Scientist: The target is a possible GNAT-family acetyltransferase from Micrococcales: MRTDPPGPIRTLHDTELRELAGELVALQRRAYRVEAELIGDDRIPQLSETAAELIGADLVWKTVHDDPQVVAALAYSIEEGVLEIDRLVVDPAWHRRGLARALLASLPAMPTTVSTGRDNAPARALYASLRFTHIGDREVAPGLWVSDYARGRSGTRLHCSPST

The starting minibinder is: MEVPEYVEVDDEEEARRIARRMLEERGLPDLREMRVELVEVDGERFYRLEVRSPYGSLYFWFRVRER

A model of the two together, with the target as the first chain:
């Protein structure tokens, strides 16, 4: 059982991202392998993403280290005032230590979206506990369903009815 | 330092075709939502192609062949 807390959350500069890209790829593969088992489906792009592709994604990365190793990471982008969480991964050996919650709590206060596999009950419970609202489910590939979540005041409940 | 070698393409449709093949090779033929942006970096033009997925996006870069 690991007894020491990990180090503080860091936001990676470009140089650090390039240095850590291979380790982040490996972390993603370890974490997403667990998710693939939870949802019964391994059509998860990050299982085959290369370090070059990860760098080219132009995401903002926040990481947690058990020095020198990265043990958790969150990556996001901001588009039109909405923070889109692209990735949230925790090393399986570090589960149930609150690292995902800590990374989510470190995000700027603004409208935020995230998606996860519909059958990923732990992730869905995490987002609900952080006051994300379940927006709905989408079938993104045959038999592959995702649940969409949002938090904050993106605020758009569109009535698509014609009006005057 | 070596710059990654980019796949060269003539247009956006070729970039999309190559991206689909790359996804098929990875067992991901059903991920079809793609956004494509033409960007310029240091005088060179690229298609930056985002393959959207609920687990994060993949990003492919294709250099626009000059002719």
């Amino acid at each position: 059982m690991r007894t020491d807390p990990p180090g503080p959350i860091r936001t990676l500069h470009d140089t650090e991202l390039r240095e850590l890209a291979g380790e982040l790829v490996a972390l993603q593969r370890r974490a997403y392998r667990v998710e693939a088992e939870l949802i019964g489906d391994d059509r998860i792009p990050q299982l085959s993403e290369t370090a070059a592709e990860l760098i080219g994604a132009d995401l903002v990365w926040k990481t947690v280290h058990d020095d020198p190793q990265v043990v958790a990471a969150l990556a996001y982008s901001i588009e039109e005032g909405v923070l889109e969480i692209d990735r949230l991964v925790v090393d399986p050996a570090w589960h149930r230590r609150g690292l995902a919650r800590a990374l989510l709590a470190s995000l700027p206060a603004m409208p935020t979206t995230v998606s996860t596999g519909r059958d990923n009950a732990p992730a869905r419970a995490l987002y609900a506990s952080l006051r994300f609202t379940h927006i709905g489910d989408r079938e993104v590939a045959p038999g592959l369903w995702v649940s969409d979540y949002a938090r904050g005041r993106s605020g758009t409940r569109l009535h698509c009815s014609p009006s005057t | 330092m070596e710059v990654p070698e980019y796949v060269e393409v003539d247009d956006e449709e070729e970039a999309r075709r190559i991206a689909r093949r790359m996804l098929e090779e990875r067992g991901l033929p059903d991920l079809r939502e793609m956004r494509v942006e033409l960007v310029e970096v240091d005088g060179e033009r690229f298609y930056r192609l985002e393959v959207r997925s609920p687990y994060g996006s993949l990003y492919f870069w294709f250099r626009v062949r000059e002719r």

Colleague: Every structure and binding verdict here comes from computation, not measurement.

Scientist: The first trial makes L28N and P54I. In the binder's loops, Leu28 rests on target Arg43 and Pro45, and Pro54 on target Val140 and Val146. Is the pair favourable for binding?

Colleague: It is predicted to be unfavourable. No reliable bound arrangement emerges. Losing leucine's greasy surface or proline's rigidity could be responsible.

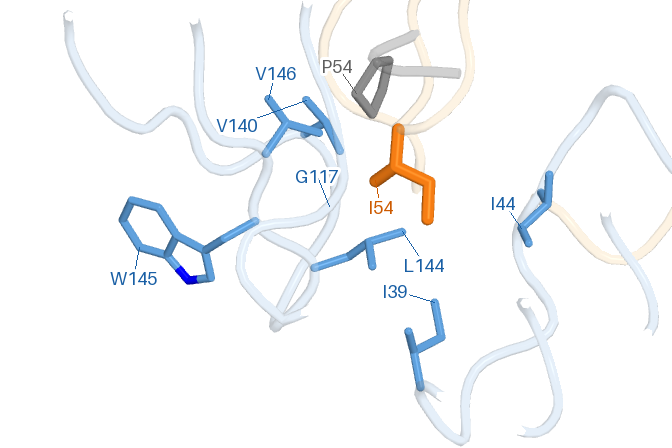
P54I near target Val140, Leu144 and Val146, with the old side chain gray, the new one orange and target residues blue. Here and below, any dashes link polar atoms that lie close in one sampled model; the text follows the consensus of the predictions, so the two can differ.

Scientist: Next is E5W, at a loop glutamate with no steady target contact. Does it bind more tightly or loosely than the start?

Colleague: More tightly, in the model, so it becomes the working design. Trp5 has no steady contact either, but neighbouring Pro4 now meets target Gly56, suggesting an indirect benefit.

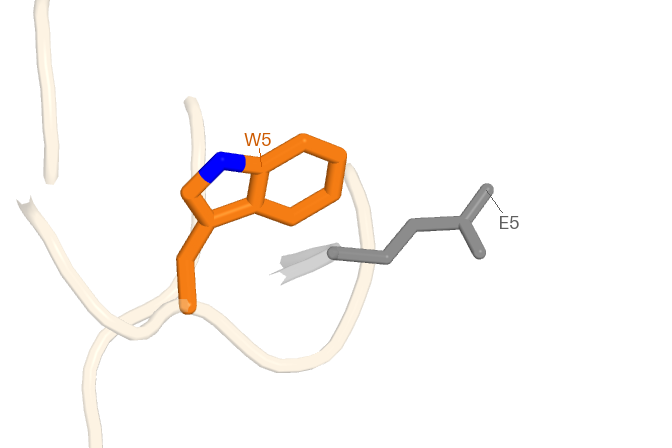
E5W, with the old binder laid onto the new pose and no target residue close enough to draw.

Scientist: Would L28R with Y55N be worth keeping? Leu28 touches target Arg43 and Pro45, and loop residue Tyr55 lies against target Tyr32 and Ile44.

Colleague: No, predicted binding falls sharply, and the binder cannot be placed reliably. The arginine may repel target Arg43, and asparagine lacks a ring for packing, but the effects aren't separated.

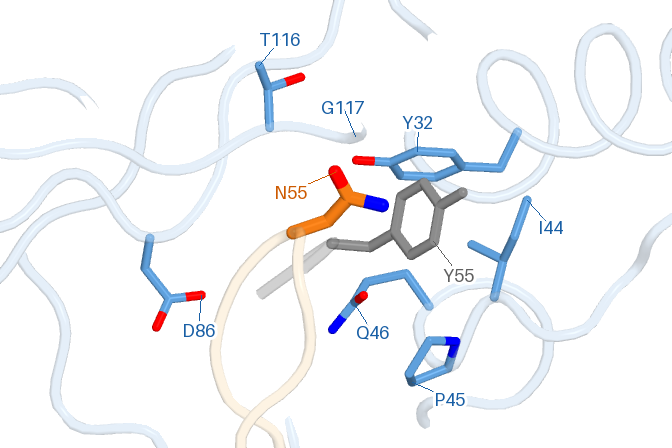
Y55N laid onto the earlier design's pose, near target Tyr32, Ile44 and Gln46.

Scientist: Loop residue Asp30 forms a salt bridge with target Arg43 and touches target Ala141 and Pro142. D30E: keep or toss?

Colleague: Toss; computed binding worsens. Glutamate makes the same contacts, so they don't explain the decline.

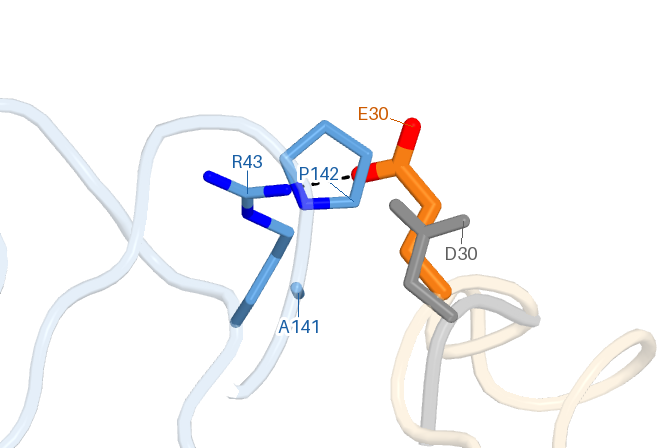
D30E beside target Arg43, Ala141 and Pro142.

Scientist: Should L31K with L58Q increase affinity? Both leucines touch target Pro45, Leu31 from a loop and Leu58 from the fourth strand, where it also reaches target Glu49.

Colleague: No, a large decrease is expected. Lys31 has no steady partner, Gln58 keeps only target Pro45, and binder Asp30 loses its salt bridge. Polar side chains probably cover that nonpolar proline ring poorly.

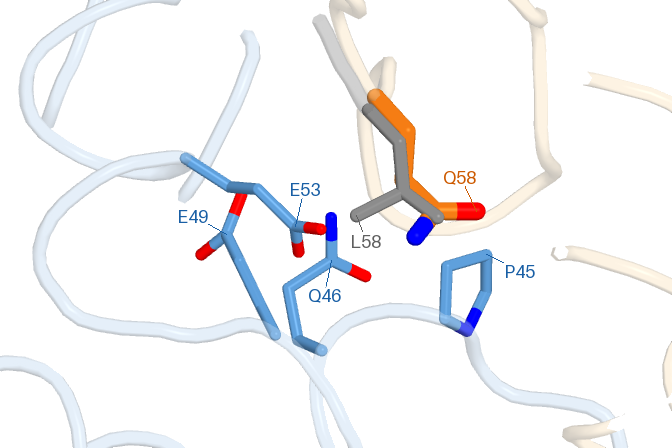
L58Q near target Pro45 and Glu49.

Scientist: Are L31Y and R32L favourable together? Leu31 sits on target Pro45, while its loop neighbour Arg32 has no steady contact.

Colleague: Favourable, by prediction, and both join the working design. Tyr31 retains target Pro45. Leu32 nestles against target Val140 and Ala141, making a backbone-to-backbone hydrogen bond with the valine. This new hold on a hydrophobic strand may outweigh the salt bridge that binder Asp30 loses.

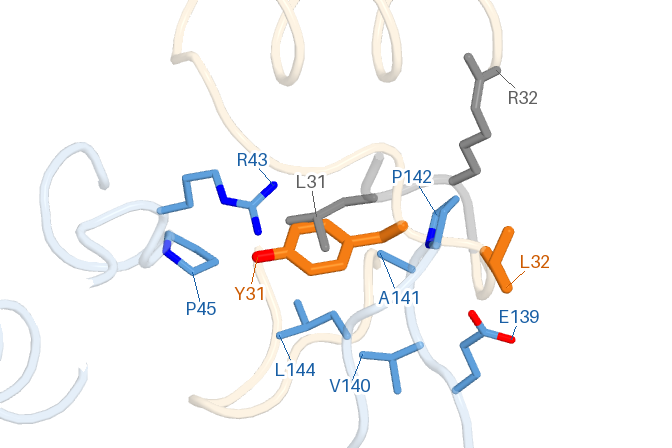
L31Y and R32L near target Pro45, Val140 and Ala141.

Scientist: Now E33D and W61M. Loop residue Glu33 pairs with target Arg138. Trp61, on the fourth strand, covers target Gly56 and hydrogen-bonds to its backbone. Tighter or looser?

Colleague: Much looser, as modelled. Asp33 preserves the salt bridge, but Met61 only grazes the glycine, and binder Met1 and Pro4 lose contacts. I suspect the missing tryptophan, whose flat ring and NH suit exposed backbone, though neither change is isolated.

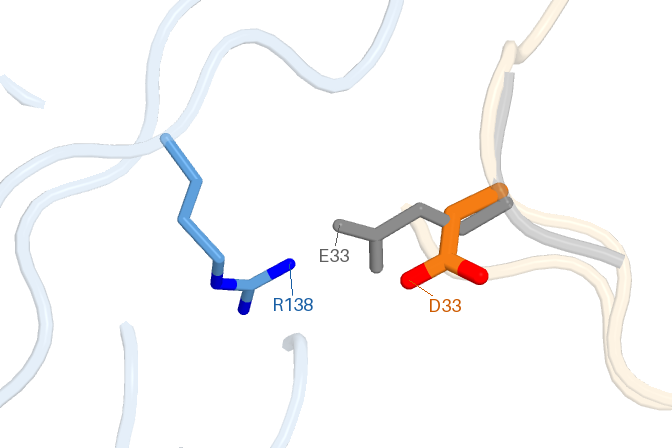
E33D beside target Arg138.

Scientist: Would Y31I with Y55H be worth adopting? Tyr31 touches target Pro45. Tyr55 contacts target Tyr32, Glu35 and Ile44, and its backbone bonds to target Gln46.

Colleague: No, predicted binding declines steeply. Ile31 moves to target Ala141 and the pose shifts. His55 keeps the same packing partners and hydrogen-bonds to target Tyr32 and Glu35, so the shift may matter more than the smaller ring.

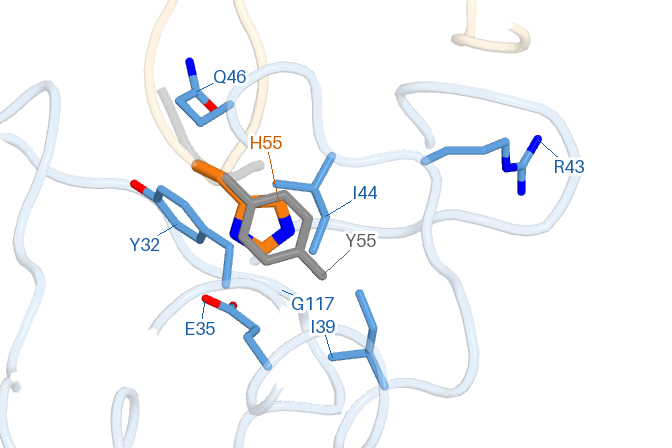
Y55H among target Tyr32, Glu35 and Ile44.

Scientist: Binder Leu28 now lies across target Arg43, Ile44 and Pro45. Keep or toss L28F?

Colleague: Toss; modelled binding is far worse. Phe28 reaches the same residues, but binder Pro29 loses target Arg43 and Leu144, and binder Tyr31 loses target Pro45. The bulkier ring seems to displace its neighbours.

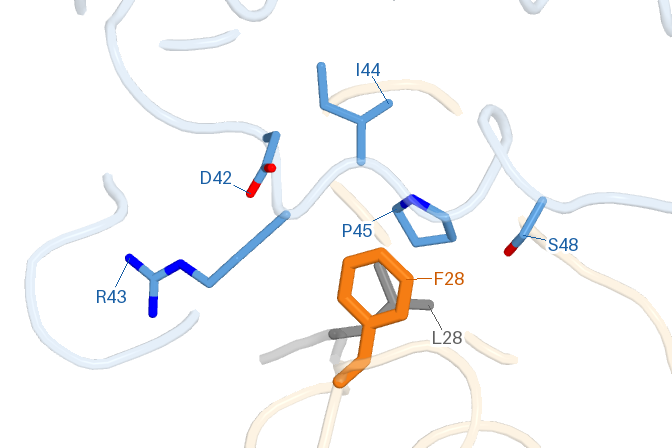
L28F against target Arg43, Ile44 and Pro45.

Scientist: Is P54A with Y59F expected to raise affinity? Pro54 fits against target Val140, Leu144 and Val146, and Tyr59, on the fourth strand, against target Ala57.

Colleague: No, a decrease is expected. Phe59 keeps its contact, but Ala54 reaches only target Val146. Alanine probably underfills that hydrophobic patch and loosens the loop, although the lost tyrosine hydroxyl could also count.

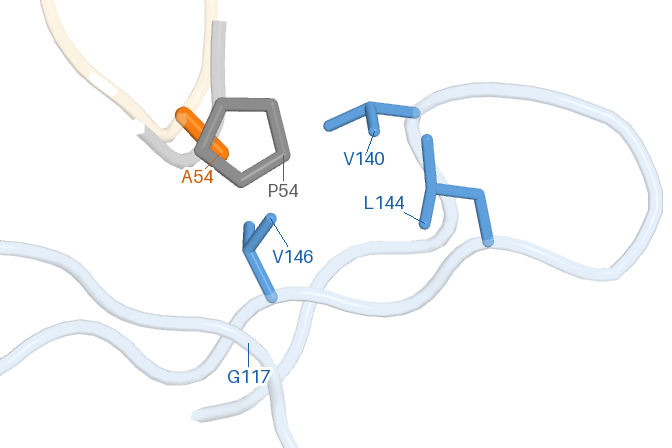
P54A facing target Val140, Leu144 and Val146.

Scientist: Glu2, near the binder's N-terminus, has no steady partner. Is E2I favourable or unfavourable?

Colleague: Unfavourable in the prediction. Ile2 merely brushes target Arg18. Contacts shift elsewhere, and binder Leu32 loses its backbone bond to target Val140. That may be the cost, but nothing local explains it.

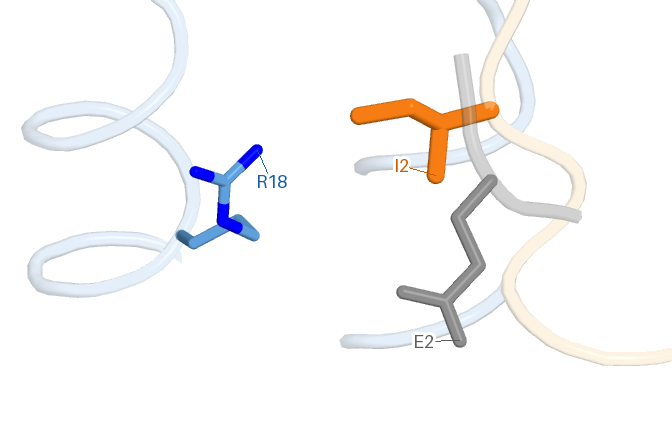
E2I near target Arg18.

Scientist: In the working design, Leu32 has that bond and touches target Val140 and Ala141. Is L32W tighter or looser?

Colleague: Looser, the model says. Trp32 touches target Pro45 and Ala141 and still bonds to the backbone of target Val140. However, binder Leu28, Pro29 and Tyr31 lose contacts, so tryptophan may be too bulky for this loop.

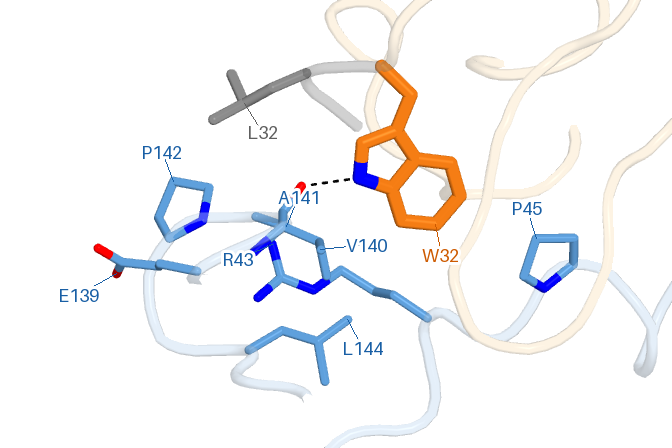
L32W near target Pro45, Val140 and Ala141.

Scientist: Would G56K with Y59Q be worth keeping? The binder's loop residue Gly56 skims target Gln46 and Asp86, and Tyr59 rests on target Ala57.

Colleague: No, computed binding drops greatly. Lys56 gains packing and a salt bridge to target Glu35, and Gln59 bonds to the backbone of target Ala57, yet binder Met1, Leu28 and Pro29 lose contacts. Perhaps the wider fit needs glycine's flexibility or the aromatic ring.

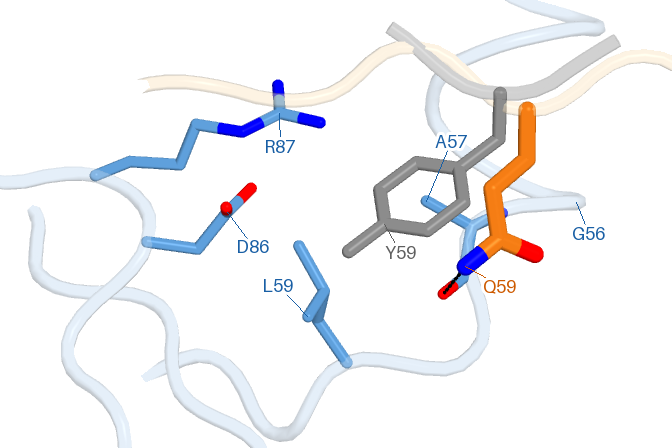
Y59Q near target Gly56 and Ala57.

Scientist: D30E with E50R: keep or toss? Asp30 now only grazes target Val140, Ala141 and Pro142. Glu50, on the third strand, sits close to target Asp86.

Colleague: Keep; predicted binding improves, and both enter the working design. Arg50 forms salt bridges with target Glu84 and Asp86, while Glu30 stays marginal. Turning repulsion into attraction is the likely reason, though E50R isn't tried alone.

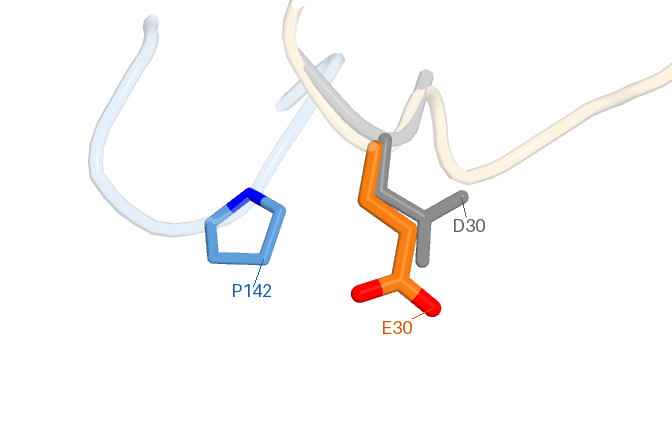
D30E beside target Pro142.

Scientist: Should Y55H by itself increase affinity? Tyr55 currently touches target Tyr32 and Ile44, with a backbone bond to target Gln46.

Colleague: No, about the same affinity is expected, so tyrosine stays. Histidine preserves those contacts, suggesting either ring can serve. That points to Y31I, or the combination, in the earlier drop, although the working design has since changed.

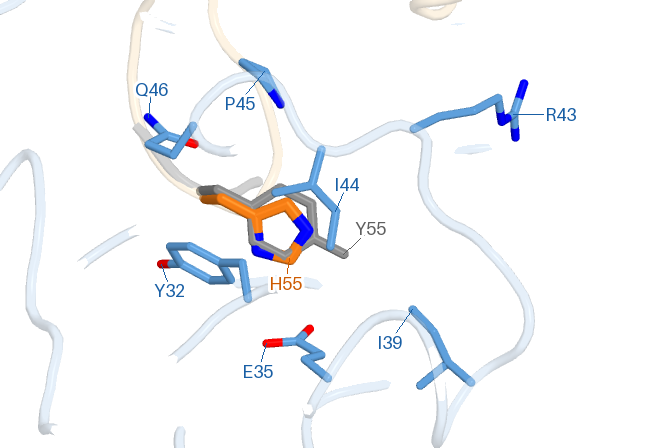
Y55H near target Tyr32, Ile44 and Gln46.

Scientist: Are S53G and S57N favourable? Loop residue Ser53 touches target Pro45. Ser57, on the fourth strand, bonds through its backbone to target Asp86 and Arg87, and through its side chain to that aspartate.

Colleague: They are predicted to be unfavourable. Asn57 keeps those bonds and adds a backbone bond to target Gln46, but Gly53 hardly reaches the proline. Lost packing or a floppier loop may outweigh the gain.

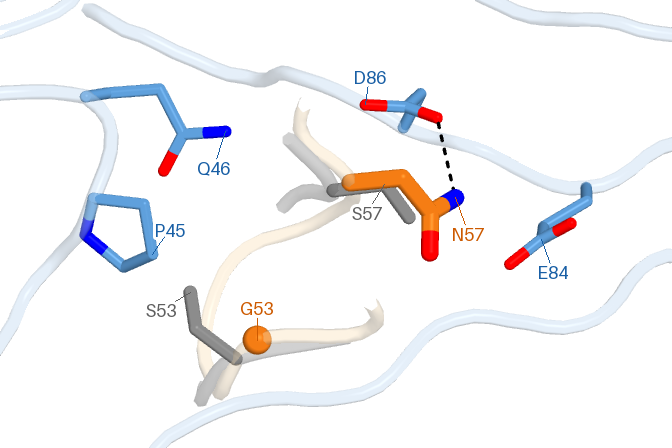
S57N and S53G near target Pro45, Gln46 and Asp86.

Scientist: Next come L32Y and R52F. Leu32 lies along target Glu139 to Pro142. Arg52, on the third strand, pairs with target Glu84 but sits near target Arg138. Tighter or looser?

Colleague: Neither; modelled affinity roughly matches the working design, which stands. The new tyrosine keeps leucine's contacts, including the backbone bond, and Phe52 lies against target Arg138, Val140 and Val146. Added packing and relieved repulsion may offset the lost salt bridge.

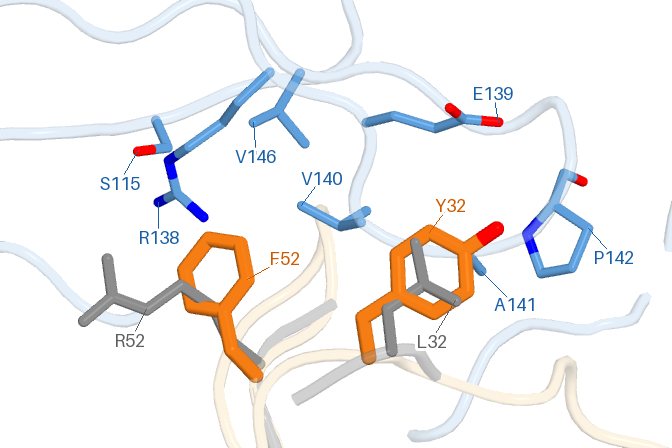
L32Y and R52F near target Arg138, Val140, Ala141 and Val146.

Scientist: Would Y31A with R52K be worth adopting? Tyr31 now only brushes the target around Pro45 and Val140, and Arg52 has its bridge to target Glu84.

Colleague: No, predicted binding declines. Ala31 scarcely reaches target Val140, Lys52 has no steady contact, and binder Leu32 loses its backbone bond. Tyrosine may brace the loop, and lysine's charge alone may not replace arginine's reach.

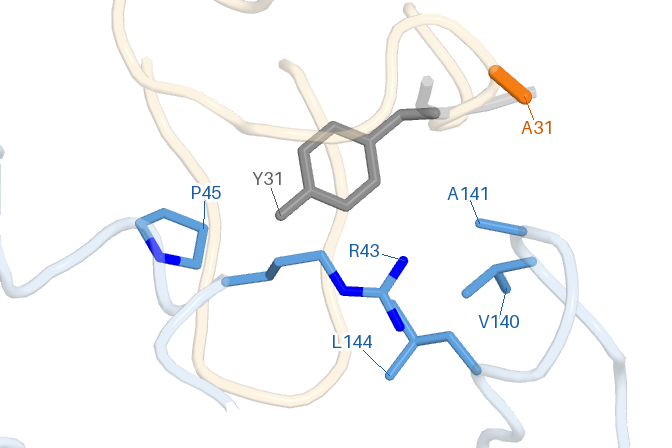
Y31A near target Arg43, Pro45 and Val140.

Scientist: M1F with R26Y: keep or toss? Met1 touches target Gly56 and Asp58. Arg26, on the binder's helix, touches target Ser48 and forms a salt bridge with target Glu53.

Colleague: Toss; computed binding is much worse. Phe1 keeps methionine's contacts, but Tyr26 offers only a hydrogen bond to target Glu53. Losing the charge pair is a plausible cause, though the changes come together.

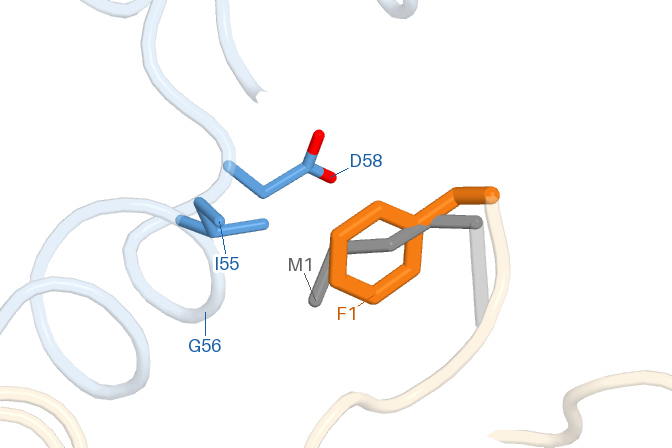
M1F near target Ile55, Gly56 and Asp58.

Scientist: Which design is best overall?

Colleague: The one carrying E5W, D30E, L31Y, R32L and E50R, predicted to bind far better than the start: MEVPWYVEVDDEEEARRIARRMLEERGLPEYLEMRVELVEVDGERFYRLRVRSPYGSLYFWFRVRER

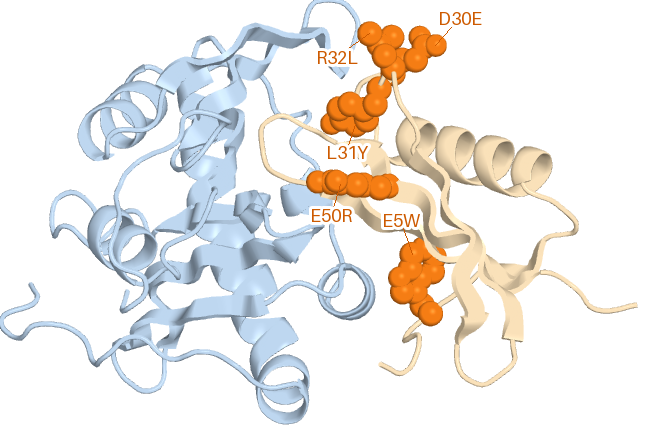
The whole final complex, with the target pale blue, the binder pale orange and side chains that differ from the start as orange spheres.

Scientist: What does this target want from a binder?

Colleague: The predictions favour nonpolar side chains of suitable size around target Pro45 and Val140: binder Leu28 and Leu58 on the former, Leu32 and Pro54 on the latter. Binder position 32 also supplies a backbone bond and appears to tolerate tyrosine.

They favour arginines facing the target's acids, with binder Arg26 at Glu53, Arg50 at Glu84 and Asp86, and Arg52 at Glu84, though phenylalanine may serve at 52. Elsewhere on the binder they favour rings: tyrosine or histidine at 55, tyrosine at 31 and 59, and tryptophan at 61 and at 5, which ends up against target Ala52 and Glu53. Binder Ser57 adds hydrogen bonds to a target strand.

They argue against oversizing the binder's loop with phenylalanine at 28 or tryptophan at 32. Less certainly, since those changes come in pairs, they disfavour polar replacements for its interface leucines, shrinking positions 53 and 54, and lysine at 56. A new contact is no guarantee of better predicted binding when neighbouring residues lose theirs.